The binder covers a surface near the C-terminus of its target, an antitoxin Xre-like helix-turn-helix domain-containing protein from Bacteroidota. Helices and loops there present aromatic and aliphatic side chains, with charged ones among them. All structures and binding outcomes here come from computation, not experiment.

Target sequence: MATNREQRDSNKNRVEEPIASYGAVTSVFNRFAIKDDYKLLKKAREGLKTDVFYSLADAIKMPEKALASVINLSPRTISNYRDQEKGLDPIYSEHLLKLINLYSFGKEIFGNLDEFTLWMNRPFWNSSDKPIDFISTSGGVDLIYEEIEKLAQGYPV

Starting design, an 87-residue minibinder: MSLREQLEMQREYAPYLSLAVIKRWAKKLMELLETEEYKRKYSSPESRKIIERIRKIVEKILATDDREEAKRLFKELIDAELELLSQ

The two are predicted to dock like this:
């Protein structure tokens, strides 16, 4: 799978790097960041290929064991799905799609994934909990998405 | 969560926001300031002074391309909004 890497930037007139990995990173957000709830759920019902899980882990620089834990699967279970060429069950597929959507939106709102990651790991408002602690459930992902949405929209007096 | 609490939360999160988001905020607030509803809600001389300060801060945010300056101005904007709520 070795090809060129690094064109997550849209300015083709400059940044050129390792390519297969960059293509995969760009592809996961471009192909699977779905804002429309109906379309997201229809896609989840089809069952995502495990490629999507591995691509997301790489894109957000999260260890595979950590991302597996977030979606309530073991890495072994995911590799078994891959080896059987079986799509992930709808509940795990939905969770992954919501995470992809969250990180795509966070990248936009915070400027880049590194800044979004810093925010995700900082204690949440009036709490010792961190945003990252909430994404292990689909409802928690929705909560964090709503918080980012509020940050992007503002609180006009 | 009250509007005051929401603004205080936003003030804490300001250091993490992109320049583009801060500018979107400023633009939306500028549009809101011109509505009849907003003018009616904050009609006192004291509130109008604060709103004029808010407008100037928004103009500065929209003019800068420096993210660190925009973050400082955004904090000032939120502080002015909190002051407006106290009227």
């Amino acid at each position: 799978m070795a090809t060129n890497r690094e064109q997550r930037d849209s300015n083709k007139n400059r940044v050129e790097e390792p390519i297969a990995s960059y293509g995969a990173v760009t592809s996961v957000f471009n192909r699977f960041a779905i804002k429309d709830d109906y379309k997201l759920l229809k896609k989840a019902r089809e069952g995502l290929k495990t490629d999507v899980f591995y691509s997301l882990a790489d894109a957000i620089k999260m260890p595979e064991k950590a991302l597996a834990s977030v979606i309530n699967l073991s890495p072994r279970t995911i590799s078994n799905y891959r080896d059987q060429e079986k799509g992930l069950d709808p509940i795990y597929s939905e969770h992954l799609l919501k995470l992809i959507n969250l990180y795509s939106f966070g990248k936009e709102i915070f400027g880049n994934l590194d800044e979004f990651t810093l925010w995700m790991n900082r204690p949440f408002w009036n709490s010792s909990d961190k945003p990252i602690d909430f994404i292990s459930t689909s409802g928690g992902v929705d909560l964090i998405y709503e918080e980012i949405e509020k940050l992007a929209q503002g609180y006009p007096v | 969560m009250s509007l005051r609490e929401q603004l205080e939360m936003q003030r804490e999160y300001a250091p993490y926001l992109s320049l583009a988001v801060i500018k979107r905020w400023a633009k939306k607030l500028m549009e809101l300031l011109e509505t009849e509803e907003y003018k009616r809600k904050y009609s006192s001389p004291e509130s109008r002074k604060i709103i004029e300060r808010i407008r100037k801060i928004v103009e500065k945010i929209l003019a800068t391309d420096d993210r660190e300056e925009a973050k400082r101005l955004f904090k000032e904007l939120i502080d002015a909004e909190l002051e407006l709520l106290s009227q």

Each mutant carries substitutions in the binder and is compared with the reference, the best design so far.

Problem: What do E81G and L85I in helix 5 do?

Solution: Predicted affinity is lower. Glu81 and Leu85 both pack against the target's terminal Val157, and Glu81 hydrogen-bonds to its backbone. The mutant cannot be placed reliably, so its contacts are unknown, though glycine and β-branched isoleucine may weaken the helix.

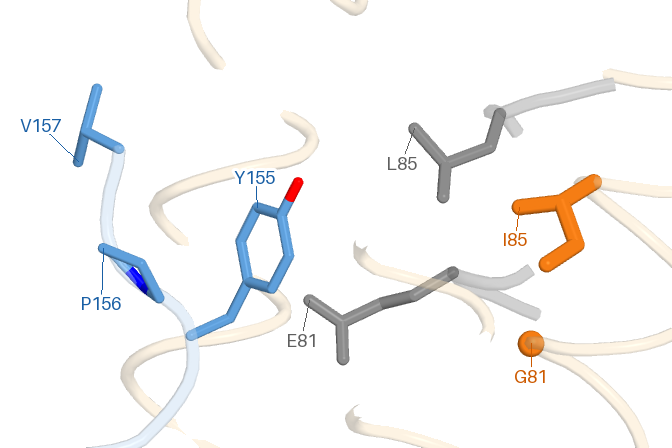
E81G and L85I near target Tyr155, Pro156 and Val157, with old side chains gray, new ones orange and target residues blue. The close-ups each come from a single predicted structure, whose polar contacts are dashed; some don't hold up in repeat predictions, and the text doesn't count them.

Problem: How do M9F, Q10Y, Y13W and W25Y, in helices 1 and 2, fare together?

Solution: They give lower predicted affinity. The original residues lie against the target's Trp119, Trp125, Leu151 and Gln153 to Tyr155, and all but Met9 hydrogen-bond to its backbone. Larger rings on helix 1 may crowd this surface, but the mutant's placement is too uncertain to tell.

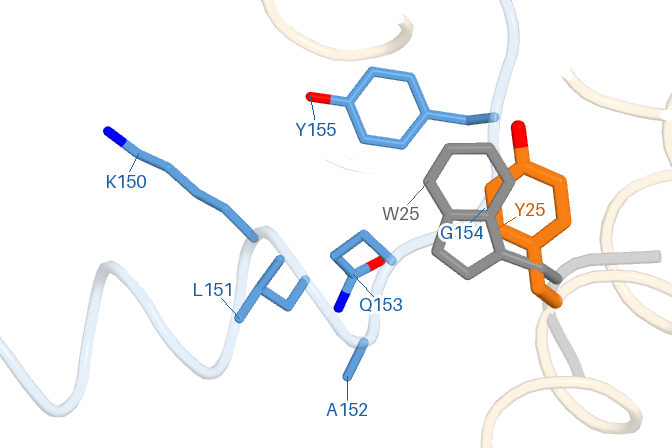
W25Y beside target Lys150 to Tyr155.

Problem: What follows from L3T, early in helix 1?

Solution: Predicted affinity is about the same. Leu3 rests on the target's Tyr155 and Val157, whereas the smaller threonine only grazes Val157. Binder Leu7 also leaves Tyr155, so this packing seems dispensable.

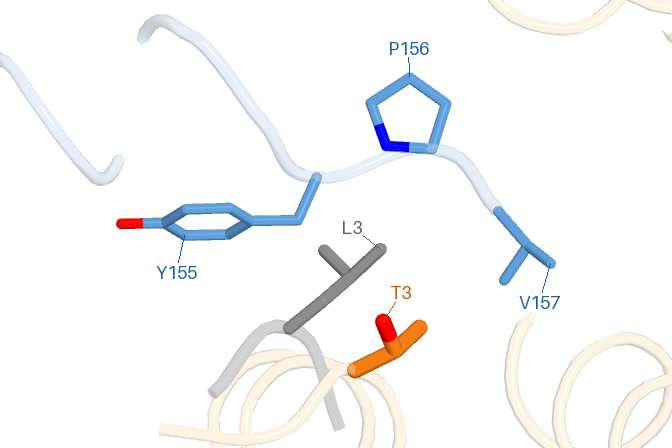
L3T near target Tyr155, Pro156 and Val157.

Problem: What about Y13F in helix 1 with Y42W in a loop?

Solution: The pair leaves predicted affinity essentially unchanged. Phe13 loses the hydrogen bond to the target's Trp125 backbone, but still packs on Trp119 and Leu151 and adds Arg122. Binder Trp42 holds target Val157 much as tyrosine does.

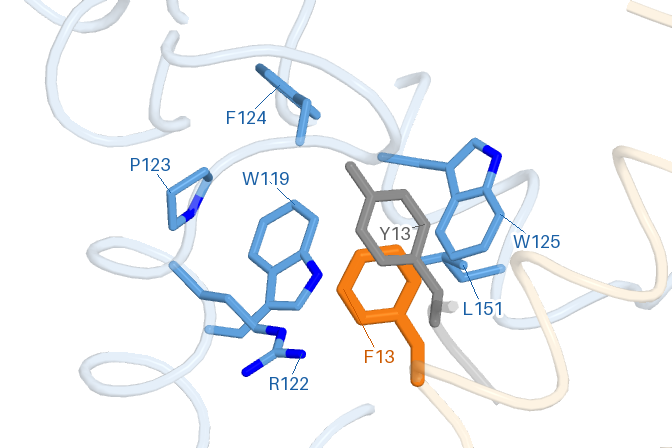
Y13F among target Trp119, Arg122 to Trp125 and Leu151.

Problem: What happens with Q6F in helix 1 and W25N in helix 2?

Solution: Predicted affinity is much higher, and this mutant becomes the reference. Gln6 meets only the target's Tyr155, while Phe6 spreads across Gly154, Tyr155 and Pro156, a surface suited to a flat, nonpolar ring. Asn25 gives up tryptophan's packing and backbone hydrogen bond, just brushing this region. Binder Met1 also gains target Trp125 and Lys150. The ring at position 6 may take over space freed at 25, but this mutant cannot separate their effects.

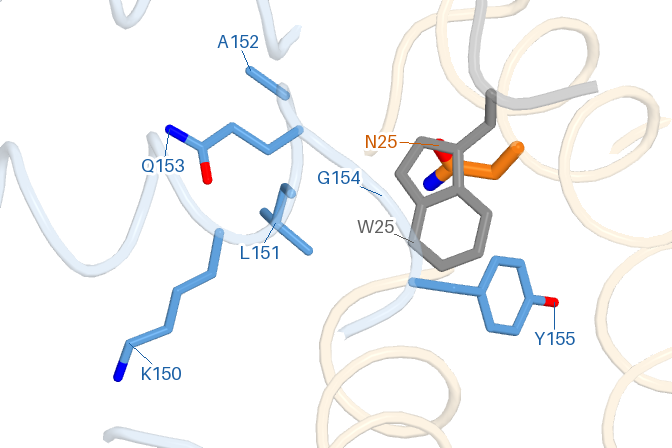
W25N beside target Lys150 to Tyr155.

Problem: How does R67M in helix 5 compare?

Solution: Its predicted affinity is lower. In the new reference, Arg67 forms a salt bridge with the target's Glu115. Neutral methionine makes no lasting contact, so the lost pairing is the likely cause.

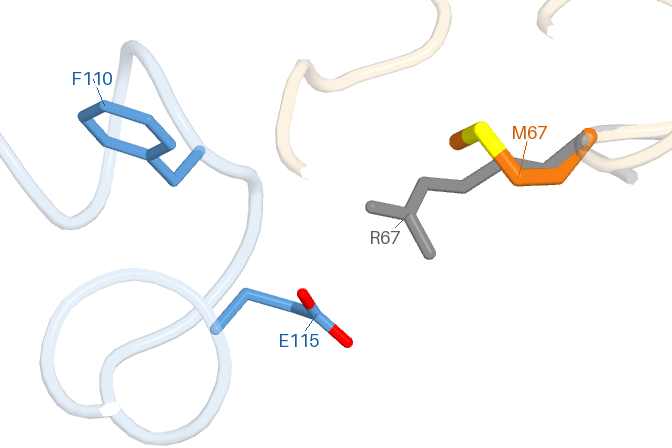
R67M near target Phe110 and Glu115.

Problem: What comes of combining F6I and Y16H in helix 1 with R24S and L29A in helix 2?

Solution: The result is much lower predicted affinity. Ile6 keeps only the target's Tyr155. His16 retains target Phe110 and the hydrogen bond to Arg122, but loses Leu118 and Trp119. Ser24 drops the bond to the target's Ala152 backbone, and Ala29 falls short of Tyr155. Every side chain shrinks, so the loss may be shared.

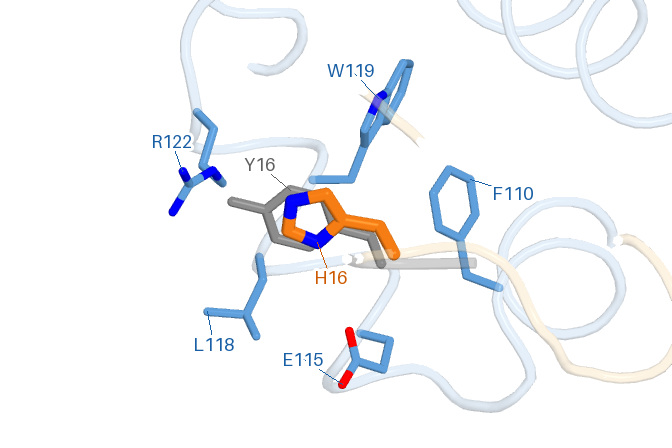
Y16H among target Phe110, Glu115, Leu118, Trp119 and Arg122.

Problem: What do F6Q, E8K and M9R in helix 1 do alongside R67K?

Solution: Predicted affinity is far lower. Gln6 loses the target's Gly154 and Pro156, Lys8 leaves Trp125, and Arg9 trades Trp125, Lys150 and Leu151 for Phe124. Lys67 stays positive yet misses target Glu115, perhaps for lack of reach. No single substitution can be blamed.

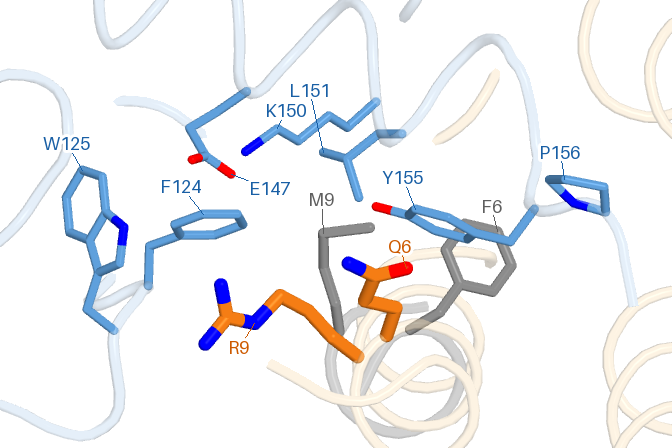
M9R and F6Q near target Phe124, Trp125, Glu147, Lys150, Leu151, Tyr155 and Pro156.

Problem: What is the effect of E12N in helix 1?

Solution: Predicted affinity is higher, making this the reference. Glutamate and asparagine both lie against the target's Trp125, so the contacts do not explain the gain. A shorter, neutral side chain may be easier to bury beside the ring.

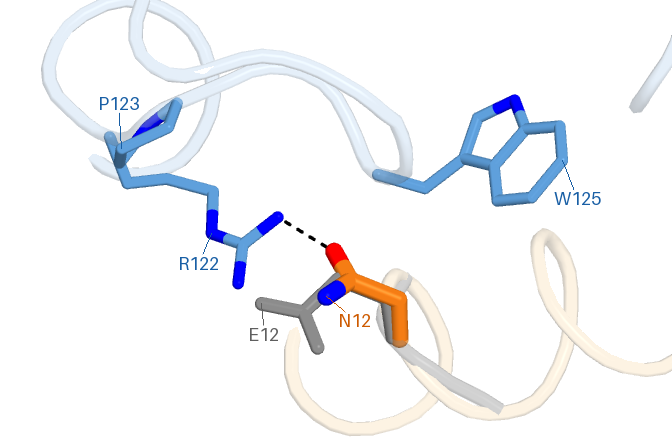
E12N near target Arg122, Pro123 and Trp125.

Problem: How do E8H, R24H, V58A and K60A perform together?

Solution: This mutant has higher predicted affinity and is carried forward. His8 keeps the packing on the target's Trp125, and His24 keeps the hydrogen bond to its Ala152 backbone. Positions 58 and 60, in helix 4, have no persistent target contact before or after. Elsewhere, binder Tyr16 gains a hydrogen bond to target Arg122, while binder Leu3 and Lys28 lose theirs to the target. The source of the gain is unclear.

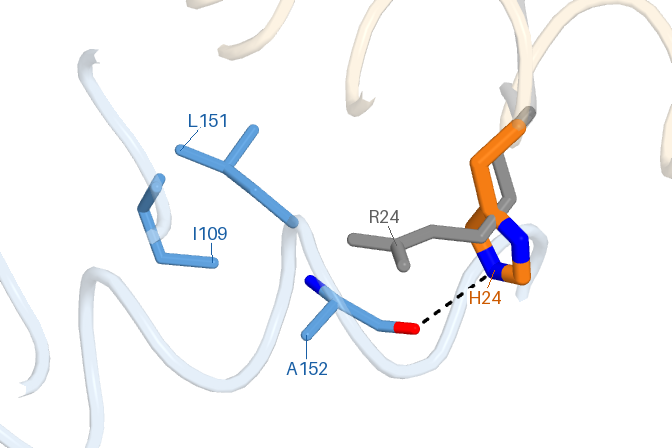
R24H near target Ile109, Leu151 and Ala152.

Problem: What does Y13S do in helix 1?

Solution: Predicted affinity hardly changes. Tyr13 packs on the target's Trp119, Phe124, Trp125, Glu147 and Leu151, hydrogen-bonding to Glu147 and the Trp125 backbone. Serine keeps Leu151 and hydrogen-bonds to Trp119. New bonds from binder Asn12 to target Arg122 and Pro123 may compensate for the missing ring.

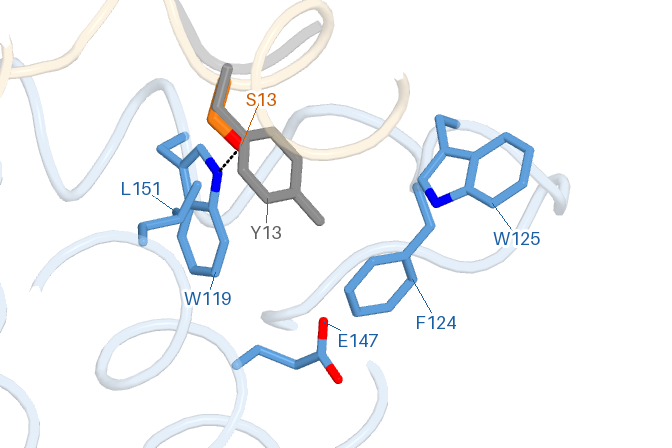
Y13S among target Trp119, Phe124, Trp125, Glu147 and Leu151.

Problem: And L29M, in helix 2?

Solution: Predicted affinity stays level. Leu29 touches the target's Tyr155, while methionine makes no regular contact, and binder Glu81 also stops packing there. These contacts apparently contribute little.

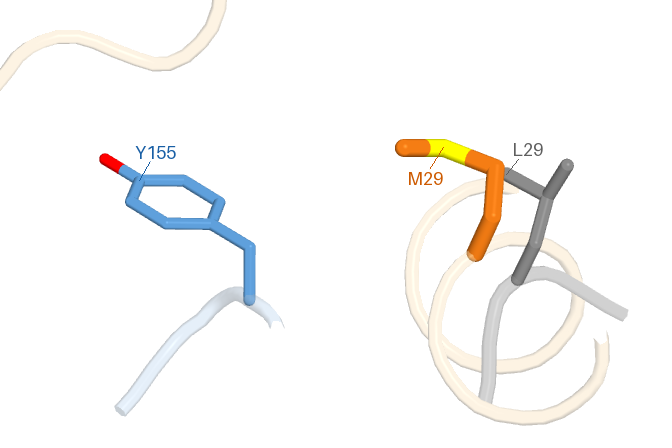
L29M beside target Tyr155.

Problem: What happens with L17F, in the loop after helix 1?

Solution: Predicted affinity is much lower. Phenylalanine keeps leucine's contact with the target's Phe110 and adds Leu151, but binder His24 and Asn25 lose their hydrogen bonds to the target's Ala152 and Leu151 backbone. The bulkier ring may wedge helix 2 away.

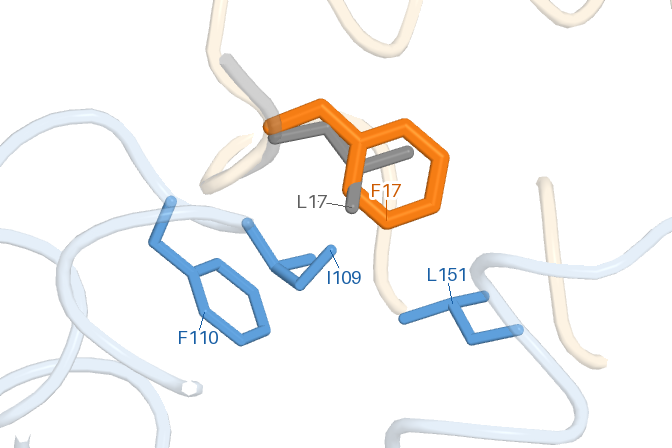
L17F near target Ile109, Phe110 and Leu151.

Problem: How does helix 1 respond to H8F with Y13V?

Solution: Far lower predicted affinity follows. Phe8 stays on the target's Trp125. Val13 keeps target Trp119 and Leu151 and gains Phe110, but loses Phe124, Trp125, Glu147 and tyrosine's hydrogen bonds. Since serine is tolerated here, lost size alone is an unlikely explanation. Valine's branching may disturb the helix, or Phe8 may be responsible.

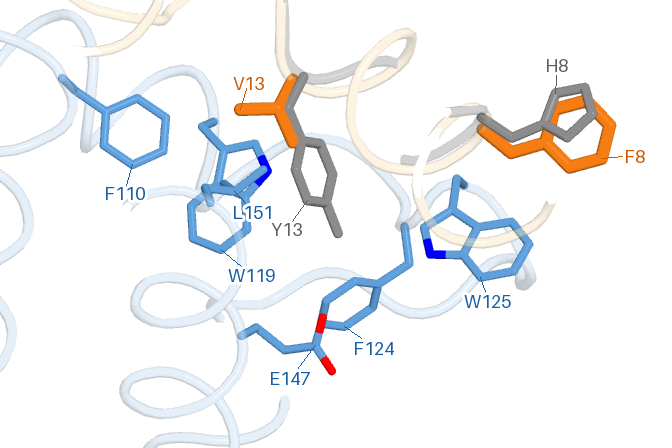
Y13V and H8F near target Phe110, Trp119, Phe124, Trp125, Glu147 and Leu151.

Problem: What does F6Q do by itself?

Solution: Predicted affinity is much lower. The ring's packing on the target's Gly154, Tyr155 and Pro156 gives way to faint contact with Lys150, Gly154 and Tyr155. Binder Leu3, Met9 and His24 also lose contacts, suggesting that Phe6 anchors this part of the interface.

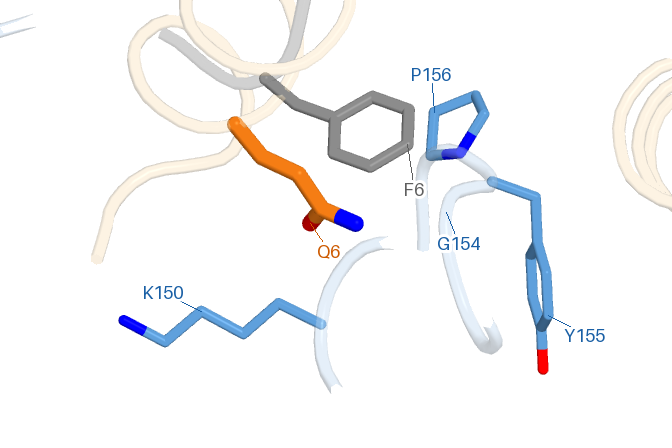
F6Q near target Lys150, Gly154, Tyr155 and Pro156.

The best design carries Q6F, E8H, E12N, R24H, W25N, V58A and K60A. Its predicted affinity is much higher than the starting design's, and its interface is modelled with confidence.

Final sequence: MSLREFLHMQRNYAPYLSLAVIKHNAKKLMELLETEEYKRKYSSPESRKIIERIRKIAEAILATDDREEAKRLFKELIDAELELLSQ

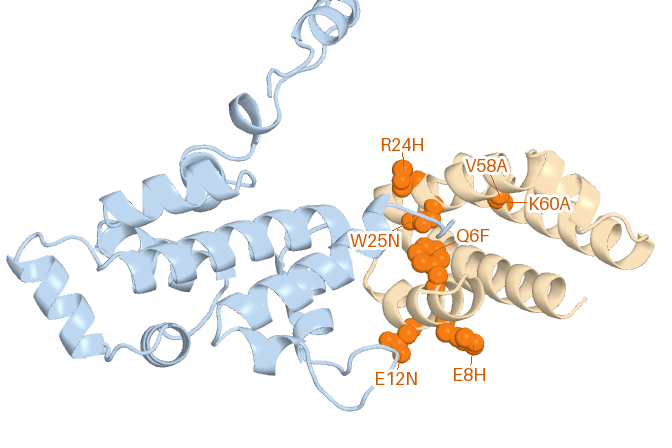
The final complex, with the target pale blue, the binder pale orange and side chains that differ from the start as orange spheres.

For this target, the predictions favor phenylalanine at binder position 6 over the target's Gly154 to Pro156, arginine at 67 facing its Glu115, and asparagine rather than glutamate at 12 beside its Trp125. They also favor leucine at 17 against target Phe110, which seems to leave room for binder His24 and Asn25 to bond to the target backbone. Binder Met9 and Tyr16 cover the surfaces around target Trp125 and Trp119, though neither is tested alone. Binder positions 3 and 29 tolerate the substitutions tried, and 13 accepts serine. The predictions argue against glutamine at 6, methionine at 67, phenylalanine at 17, and pairing Phe8 with Val13.